The target is a ferritin-like domain-containing protein from Thermosphaera aggregans. The site is a mostly helical surface with hydrophobic and charged side chains, bordered by loops.

Target sequence: MKFLRELCPFYEHENIYAGKPFNLSMGEEFMIDGKLLYCSIELERRVASLYQELASVVEGRDKFASILLKQIGLESGVHSEVLRSLSMVLGSYEETGDCPAVIGEAWRRVEEAYSKIKQGKVAEAKSVLKDLVFLEGFIGEETYHKLLLPLISKLLQDEAHVGLAKLSIEKIVQDEAFHEKAVKKMAET

The starting design is a 66-residue minibinder with two helices joined by a loop: RRRRRRRRLRRLFSELIAALLALSAVAEVVLAAYDGGDDGGFDEDLYERKRAEFERARDAYQRAQR

Modelled complex:
């Protein structure tokens, strides 16, 4: 999470770098991997569903955990909508049937976790929480690092979208820090 | 027109983000309570109202995308 804040020129350092976006202007750094974008949107949607299912499974046993999990699911769902909306504006969106190859282990982990929790068994909740700790670490460090830098760079060039993009990206960064902290706490207890 | 649809979508998306921010602020009290070992003054009625506001904003945005 700290890495995302340090890479984003919109935050408290924007005025220092506002006149120096040319220091970040590298053609290949601004290229968006369209398949990674597509698969990251799909991963976030599946993760959002996983949180909702887990929240239902634990609701009768741990009300606060259920509320936290529901909230994380809602936030992750909005993150997928942010990415999809940006993909439509930027025109960098490449559907694929091969997200396991694009995303790697995180894709298999979300599929396995979802299979466990769809059985509805409270006994699987801790195992699924540990999968979610891994997934939140992966999303924060691998997916958003590779996506957000090119998106921020393109958004700095589009005055019509810069304000909403800043708000949306700030929300994602704050949420990812919250997700990691909350899921780790729940997995420990 | 395309420009008017885009302005409407931006407005609805901005409202969705604002509703999520409000809901997130109420839910963050739960994490502090969880971490500290008590309910931390969690207001369940407020949470449910903010969740309903969020769901309405999300539905309106999703409907407008179609």
């Amino acid at each position: 999470m700290k890495f995302l804040r340090e890479l984003c020129p919109f935050y408290e350092h924007e005025n220092i770098y506002a006149g120096k976006p040319f220091n970040l202007s590298m053609g290949e750094e601004f290229m968006i991997d369209g398949k990674l974008l597509y698969c990251s949107i799909e991963l976030e949607r599946r993760v959002a569903s996983l949180y909702q299912e887990l929240a239902s499974v634990v609701e009768g046993r741990d009300k606060f955990a259920s509320i936290l999990l529901k909230q994380i699911g809602l936030e992750s769902g909005v993150h997928s909508e942010v990415l999809r909306s940006l993909s439509m504006v930027l025109g960098s969106y490449e559907e694929t049937g091969d997200c396991p190859a694009v995303i790697g282990e995180a894709w298999r982990r979300v599929e396995e976790a979802y299979s466990k929790i769809k059985q509805g068994k409270v006994a699987e909740a801790k195992s699924v929480l540990k999968d979610l700790v891994f997934l939140e670490g992966f999303i924060g460090e691998e997916t958003y690092h590779k996506l957000l830098l090119p998106l921020i760079s393109k958004l700095l060039q589009d005055e019509a979208h810069v304000g909403l993009a800043k708000l949306s990206i700030e929300k994602i960064v704050q949420d990812e820090a919250f997700h990691e902290k909350a899921v780790k706490k729940m997995a420990e207890t | 027109r395309r420009r008017r649809r885009r302005r409407r979508l931006r407005r609805l998306f901005s409202e969705l983000i604002a509703a999520l921010l409000a809901l997130s602020a109420v839910a963050e009290v739960v994490l502090a309570a969880y971490d500290g070992g008590d309910d931390g003054g969690f207001d369940e009625d407020l949470y449910e109202r903010k969740r309903a506001e969020f769901e309405r904003a999300r539905d309106a945005y999703q409907r407008a995308q179609r």

All structures and binding effects here are computed, not measured. Each variant edits the baseline, the best binder so far, which at first is the starting design.

## Variant 1

Q: What follows from S24→M/F54→V, one edit in each binder helix?

A: The variant scores far below the baseline, and no reliable placement emerges. S24 had hydrogen-bonded to target Q71, E75 and K171, while F54 lay against target L74 and V78. Methionine lacks serine's hydroxyl and valine has less reach than phenylalanine, so either edit could be responsible.

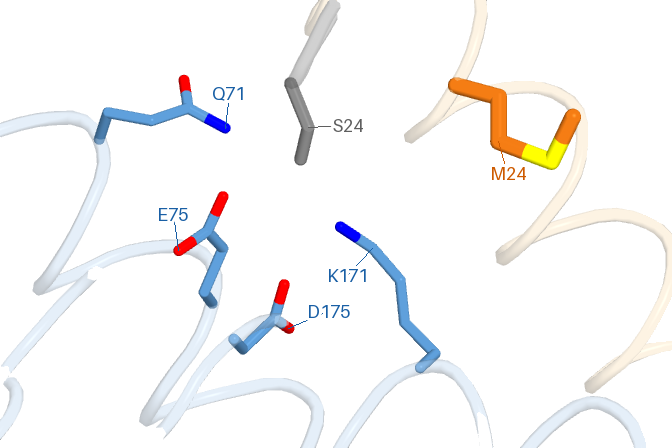
S24→M laid onto the baseline's pose near target Q71, E75 and K171, with the old side chain gray, the new one orange and target residues blue. Here and below, any dashes link polar atoms that lie close in one sampled model; the text counts only contacts that most of the models share.

## Variant 2

Q: How does L23→F/F42→A, in helix 1 and the loop, fare?

A: It is inferior by the score. F23 keeps leucine's contact with target Q71, adding a backbone hydrogen bond there and a contact with target L74. However, A42 loses phenylalanine's hold on target I67, and binder S24 loses its bond to Q71. These losses may outweigh the gains.

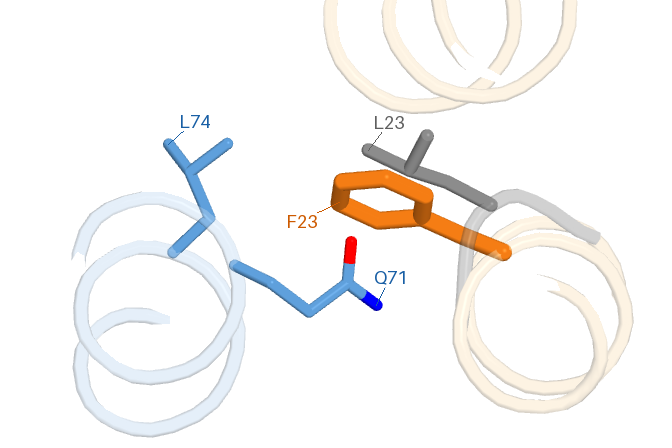
L23→F beside target Q71 and L74.

## Variant 3

Q: What does A18→Q/V30→L do in helix 1?

A: The modelled interaction gets stronger, and this becomes the baseline. L30 meets the same target residues as valine, F64, I67 and L68, and may fill this hydrophobic patch more fully. Q18 grazes target L167, where alanine had no lasting contact, and binder Y47 now rests against target Q71. Neither edit can be credited alone.

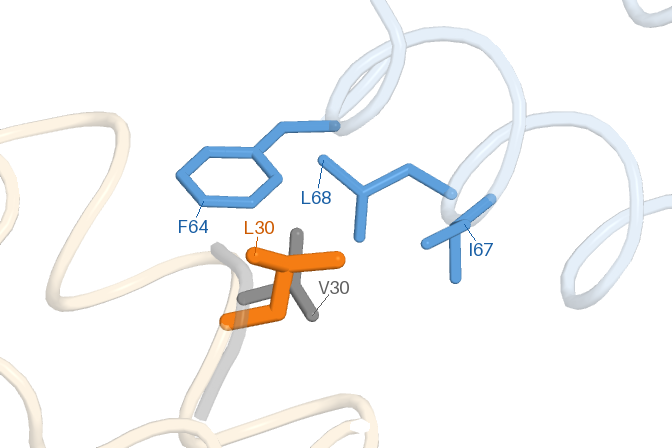
V30→L with target F64, I67 and L68.

## Variant 4

Q: What happens with two aromatic rings in helix 1, Q18→Y/L20→F?

A: The pair is predicted to be harmful. Y18 makes fuller contact with target L167, and F20 keeps leucine's partners, target E75, V78 and K171. Contacts shift elsewhere, with binder F13 leaving target E81 and binder L31 leaving target L68. The bulkier rings may change how the helix sits.

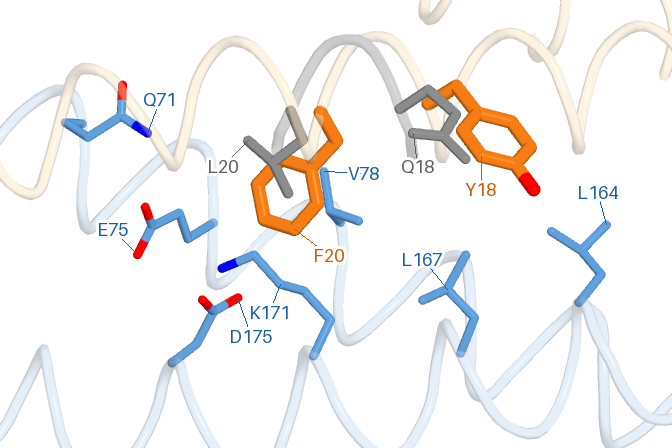
L20→F and Q18→Y near target E75, V78, L167 and K171.

## Variant 5

Q: How does E44→P/Q65→F, in helix 2, compare?

A: It scores about level with the baseline, which stays. Proline gives up the salt bridge to target K63, while F65 trades a faint contact with target E81 for packing against target R84 and M88. The changes may cancel, or both may matter little.

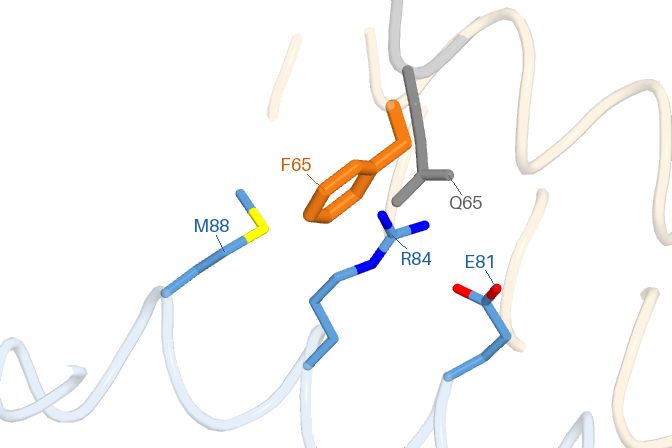
Q65→F near target E81, R84 and M88.

## Variant 6

Q: What comes of the conservative helix 1 edits L30→I/D35→E?

A: They are predicted to be harmless but bring no gain, so the baseline stands. I30 still covers target F64, I67 and L68. The longer acid at 35 moves its salt bridge from target K185 to K181, suggesting that either lysine can serve as a partner.

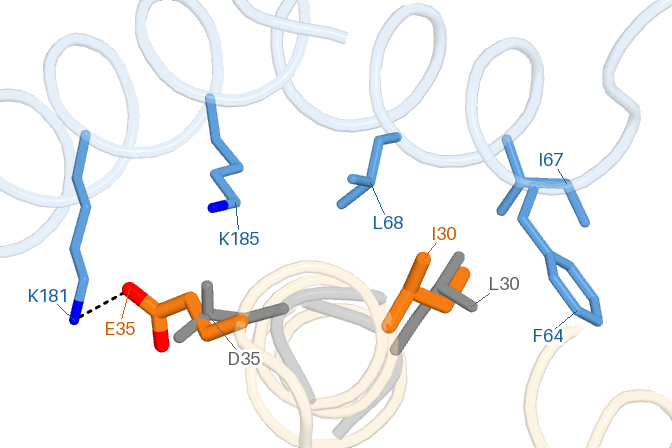
L30→I and D35→E with target F64, I67, L68, K181 and K185.

## Variant 7

Q: What is the effect of S14→V/L30→M in helix 1?

A: The modelled interaction is essentially unchanged, and the edits are not kept. V14 only brushes target L164, as serine did. M30 retains target F64, I67 and L68, so this patch seems to accept several hydrophobic shapes.

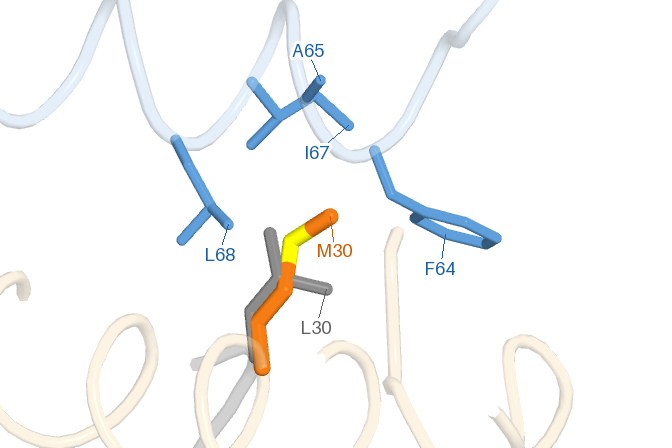
L30→M against target F64, I67 and L68.

## Variant 8

Q: Where does L20→Q/Y47→I, one edit per helix, leave the design?

A: It is far inferior by the score, and the binder shifts position. Q20 keeps target V78 but leaves target E75 and K171, hydrogen-bonding to target S168 instead. Y47 had lain against target I67 and Q71 and hydrogen-bonded to the latter, whereas isoleucine only skims them. The new polar bonds apparently cannot replace the lost fit.

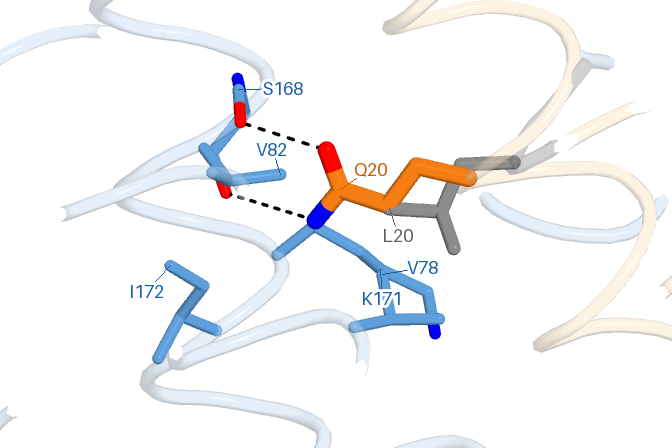
L20→Q near target V78, S168 and K171, with the old binder laid onto the new pose.

## Variant 9

Q: How does S14→A/L21→I, in helix 1, turn out?

A: This variant scores above the baseline and replaces it. A14 settles against target L164, which serine scarcely reached. I21 keeps leucine's contact with target K171 and adds target L167. Better coverage of these target leucines is a plausible cause, though binder R2, R6 and F13 also gain contacts, with target E6, Y11 and P9 respectively.

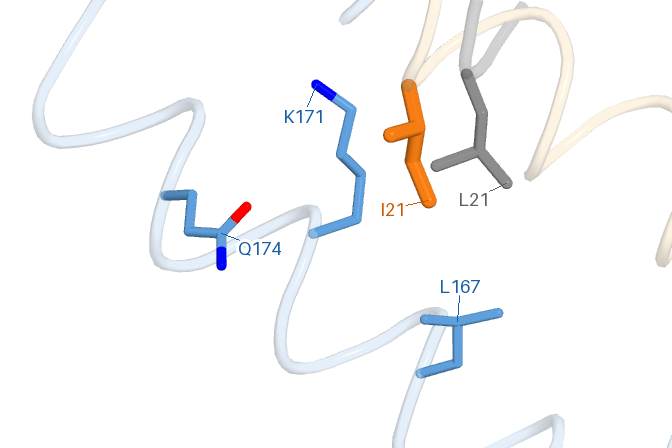
L21→I beside target L167 and K171.

## Variant 10

Q: What results from L20→H/D35→A in helix 1?

A: The modelled interaction gets weaker. H20 keeps leucine's partners and adds a hydrogen bond to target E75, but binder S24 loses its bond to target Q71. A35 still touches target K185 yet has no charge for the salt bridge. Either loss could contribute.

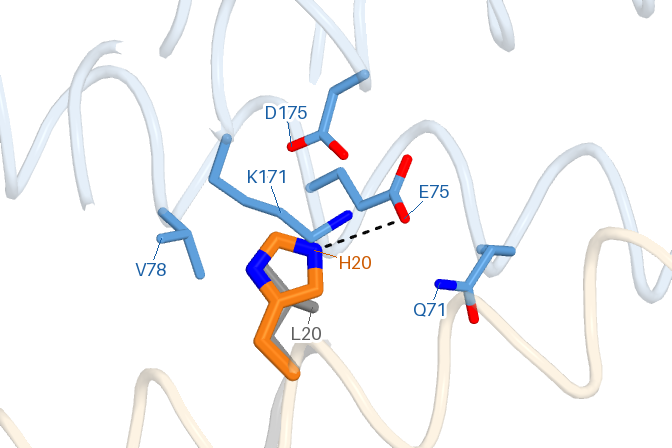
L20→H among target Q71, E75, V78 and K171.

## Variant 11

Q: How does A27→G/R58→F, one edit per helix, perform?

A: It scores below the baseline. Alanine's methyl group rested on target Q71, and glycine leaves only glancing contacts. F58 reaches target E81, whereas arginine grazed target L74. Binder Y47 also loses its hydrogen bond to Q71. Glycine may loosen both the local packing and the helix.

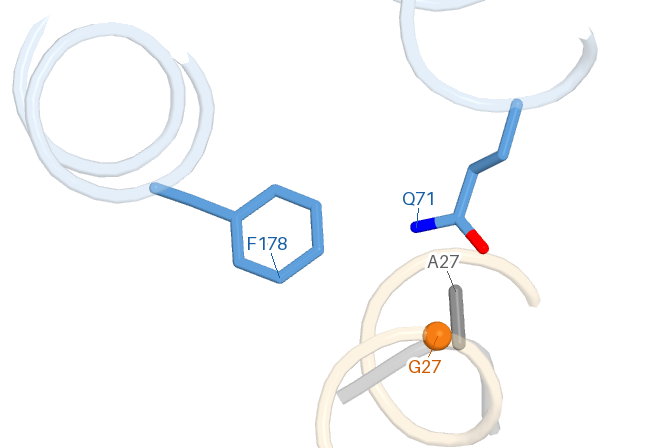
A27→G near target Q71 and F178.

## Variant 12

Q: What happens when L20→H is paired with a helix 2 edit, as L20→H/R51→F?

A: The combination is predicted to be harmful. F51 keeps arginine's contact with target L74 and adds target K70. H20 now hydrogen-bonds to target D175, and binder S24 again loses its bond to target Q71. That repeated loss points toward histidine disturbing its neighbour, although L20→H is never tested alone.

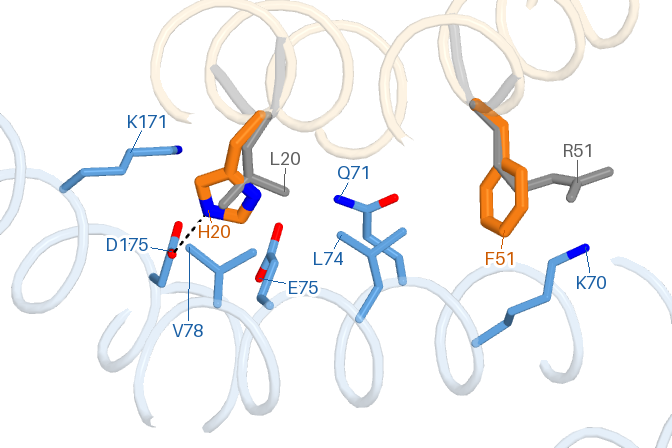
L20→H and R51→F near target K70, L74, E75, V78 and D175.

## Variant 13

Q: What does I17→F/L20→P do in helix 1?

A: It scores far below the baseline, and the model cannot place the binder with confidence. I17 had rested on target L167, and L20 on target E75, V78 and K171. Proline lacks the backbone NH that a helix needs and probably distorts this stretch, though the larger F17 may contribute.

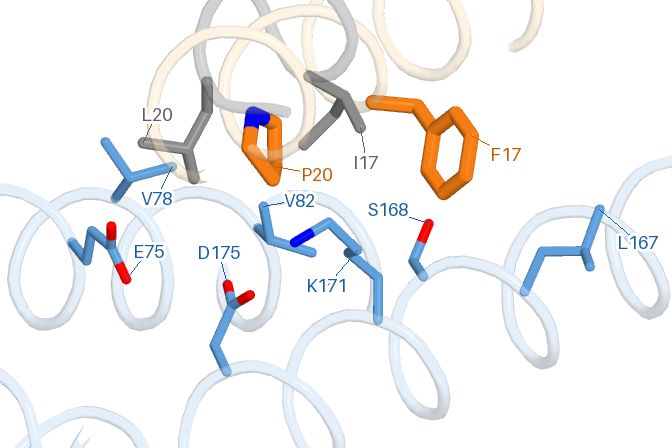
L20→P and I17→F near target E75, V78, L167 and K171.

## Variant 14

Q: How does the design respond to L9→A/S24→P in helix 1?

A: The modelled interaction gets much weaker, and the binder moves. A9 loses leucine's contact with target L7. P24 forfeits the hydrogen bonds to target Q71, E75 and K171, merely skimming the lysine. As with methionine, the missing hydroxyl is a likely cause, and proline may also bend the helix.

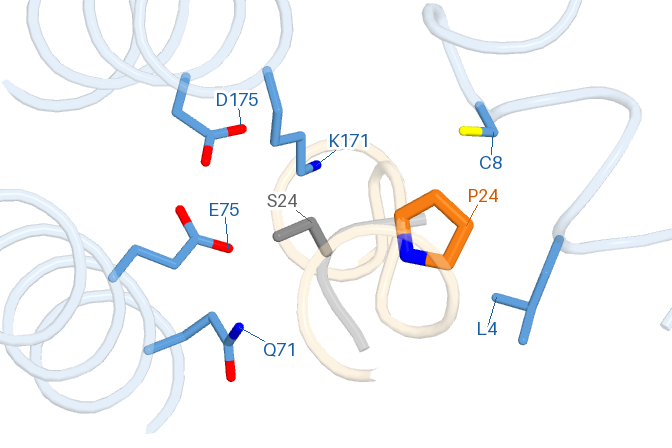
S24→P near target Q71, E75 and K171.

## Variant 15

Q: What comes of R3→S/F42→M, in helix 1 and the loop?

A: The variant is about equal by the score, so the baseline stays. Neither residue at position 3 has a lasting target contact. M42 keeps target F64 but loses target I67, and binder L30 loses its contacts with that hydrophobic patch. The contacts do not explain why this costs so little.

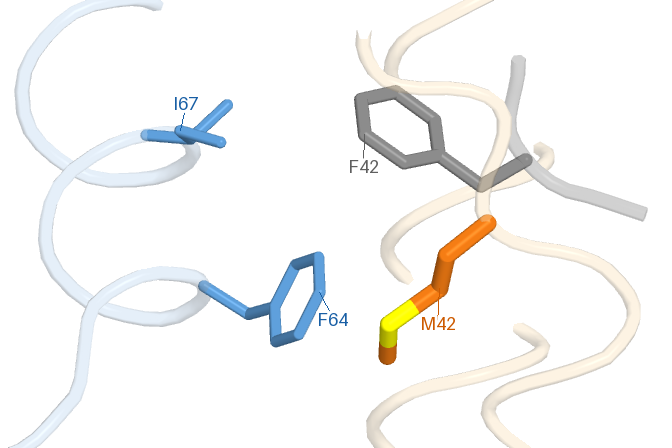
F42→M beside target F64 and I67.

## What the target wants

The overall best is variant 9, which carries S14→A/A18→Q/L21→I/V30→L. It scores above the starting design and has a confidently predicted interface.

Final sequence: RRRRRRRRLRRLFAELIQALIALSAVAEVLLAAYDGGDDGGFDEDLYERKRAEFERARDAYQRAQR

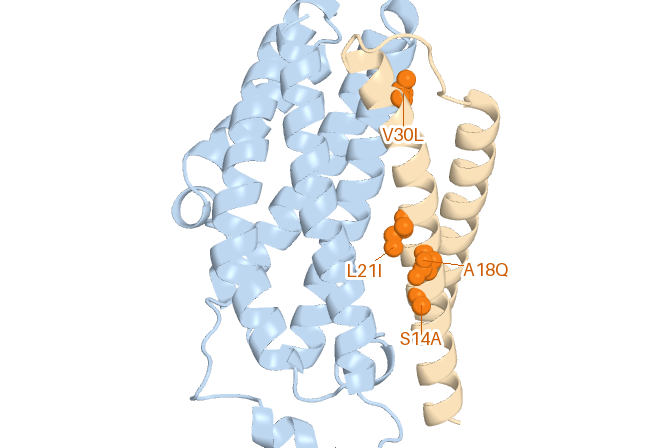
The whole final complex, with the target pale blue, the binder pale orange and side chains that differ from the start as orange spheres.

The predictions favor a continuous helix with a largely hydrophobic face and a small polar residue at its centre, though paired edits make each preference an inference. That central residue is binder S24, which hydrogen-bonds to target Q71, E75 and K171. Beside it, they favor leucine at binder position 20, over target V78, and alanine at 27, against Q71.

On one side, binder F13, A14, I17 and I21 supply nonpolar cover for target V82, L164 and L167. On the other, binder L30, L31, Y34 and F42 cover the area around target F64, I67 and L68. Position 30 also accepts isoleucine or methionine, and position 35 suits an acid facing target K181 or K185. From helix 2, the aromatic Y47 meets target I67 and Q71, and F54 meets target L74 and V78.

The predictions argue against proline or glycine in the middle of helix 1, aromatic or polar replacements for binder L20, loss of the S24 hydroxyl, and aliphatic replacements for Y47 or F54. An extra hydrogen bond or contact does not by itself improve predicted binding, particularly when the existing fit is disturbed.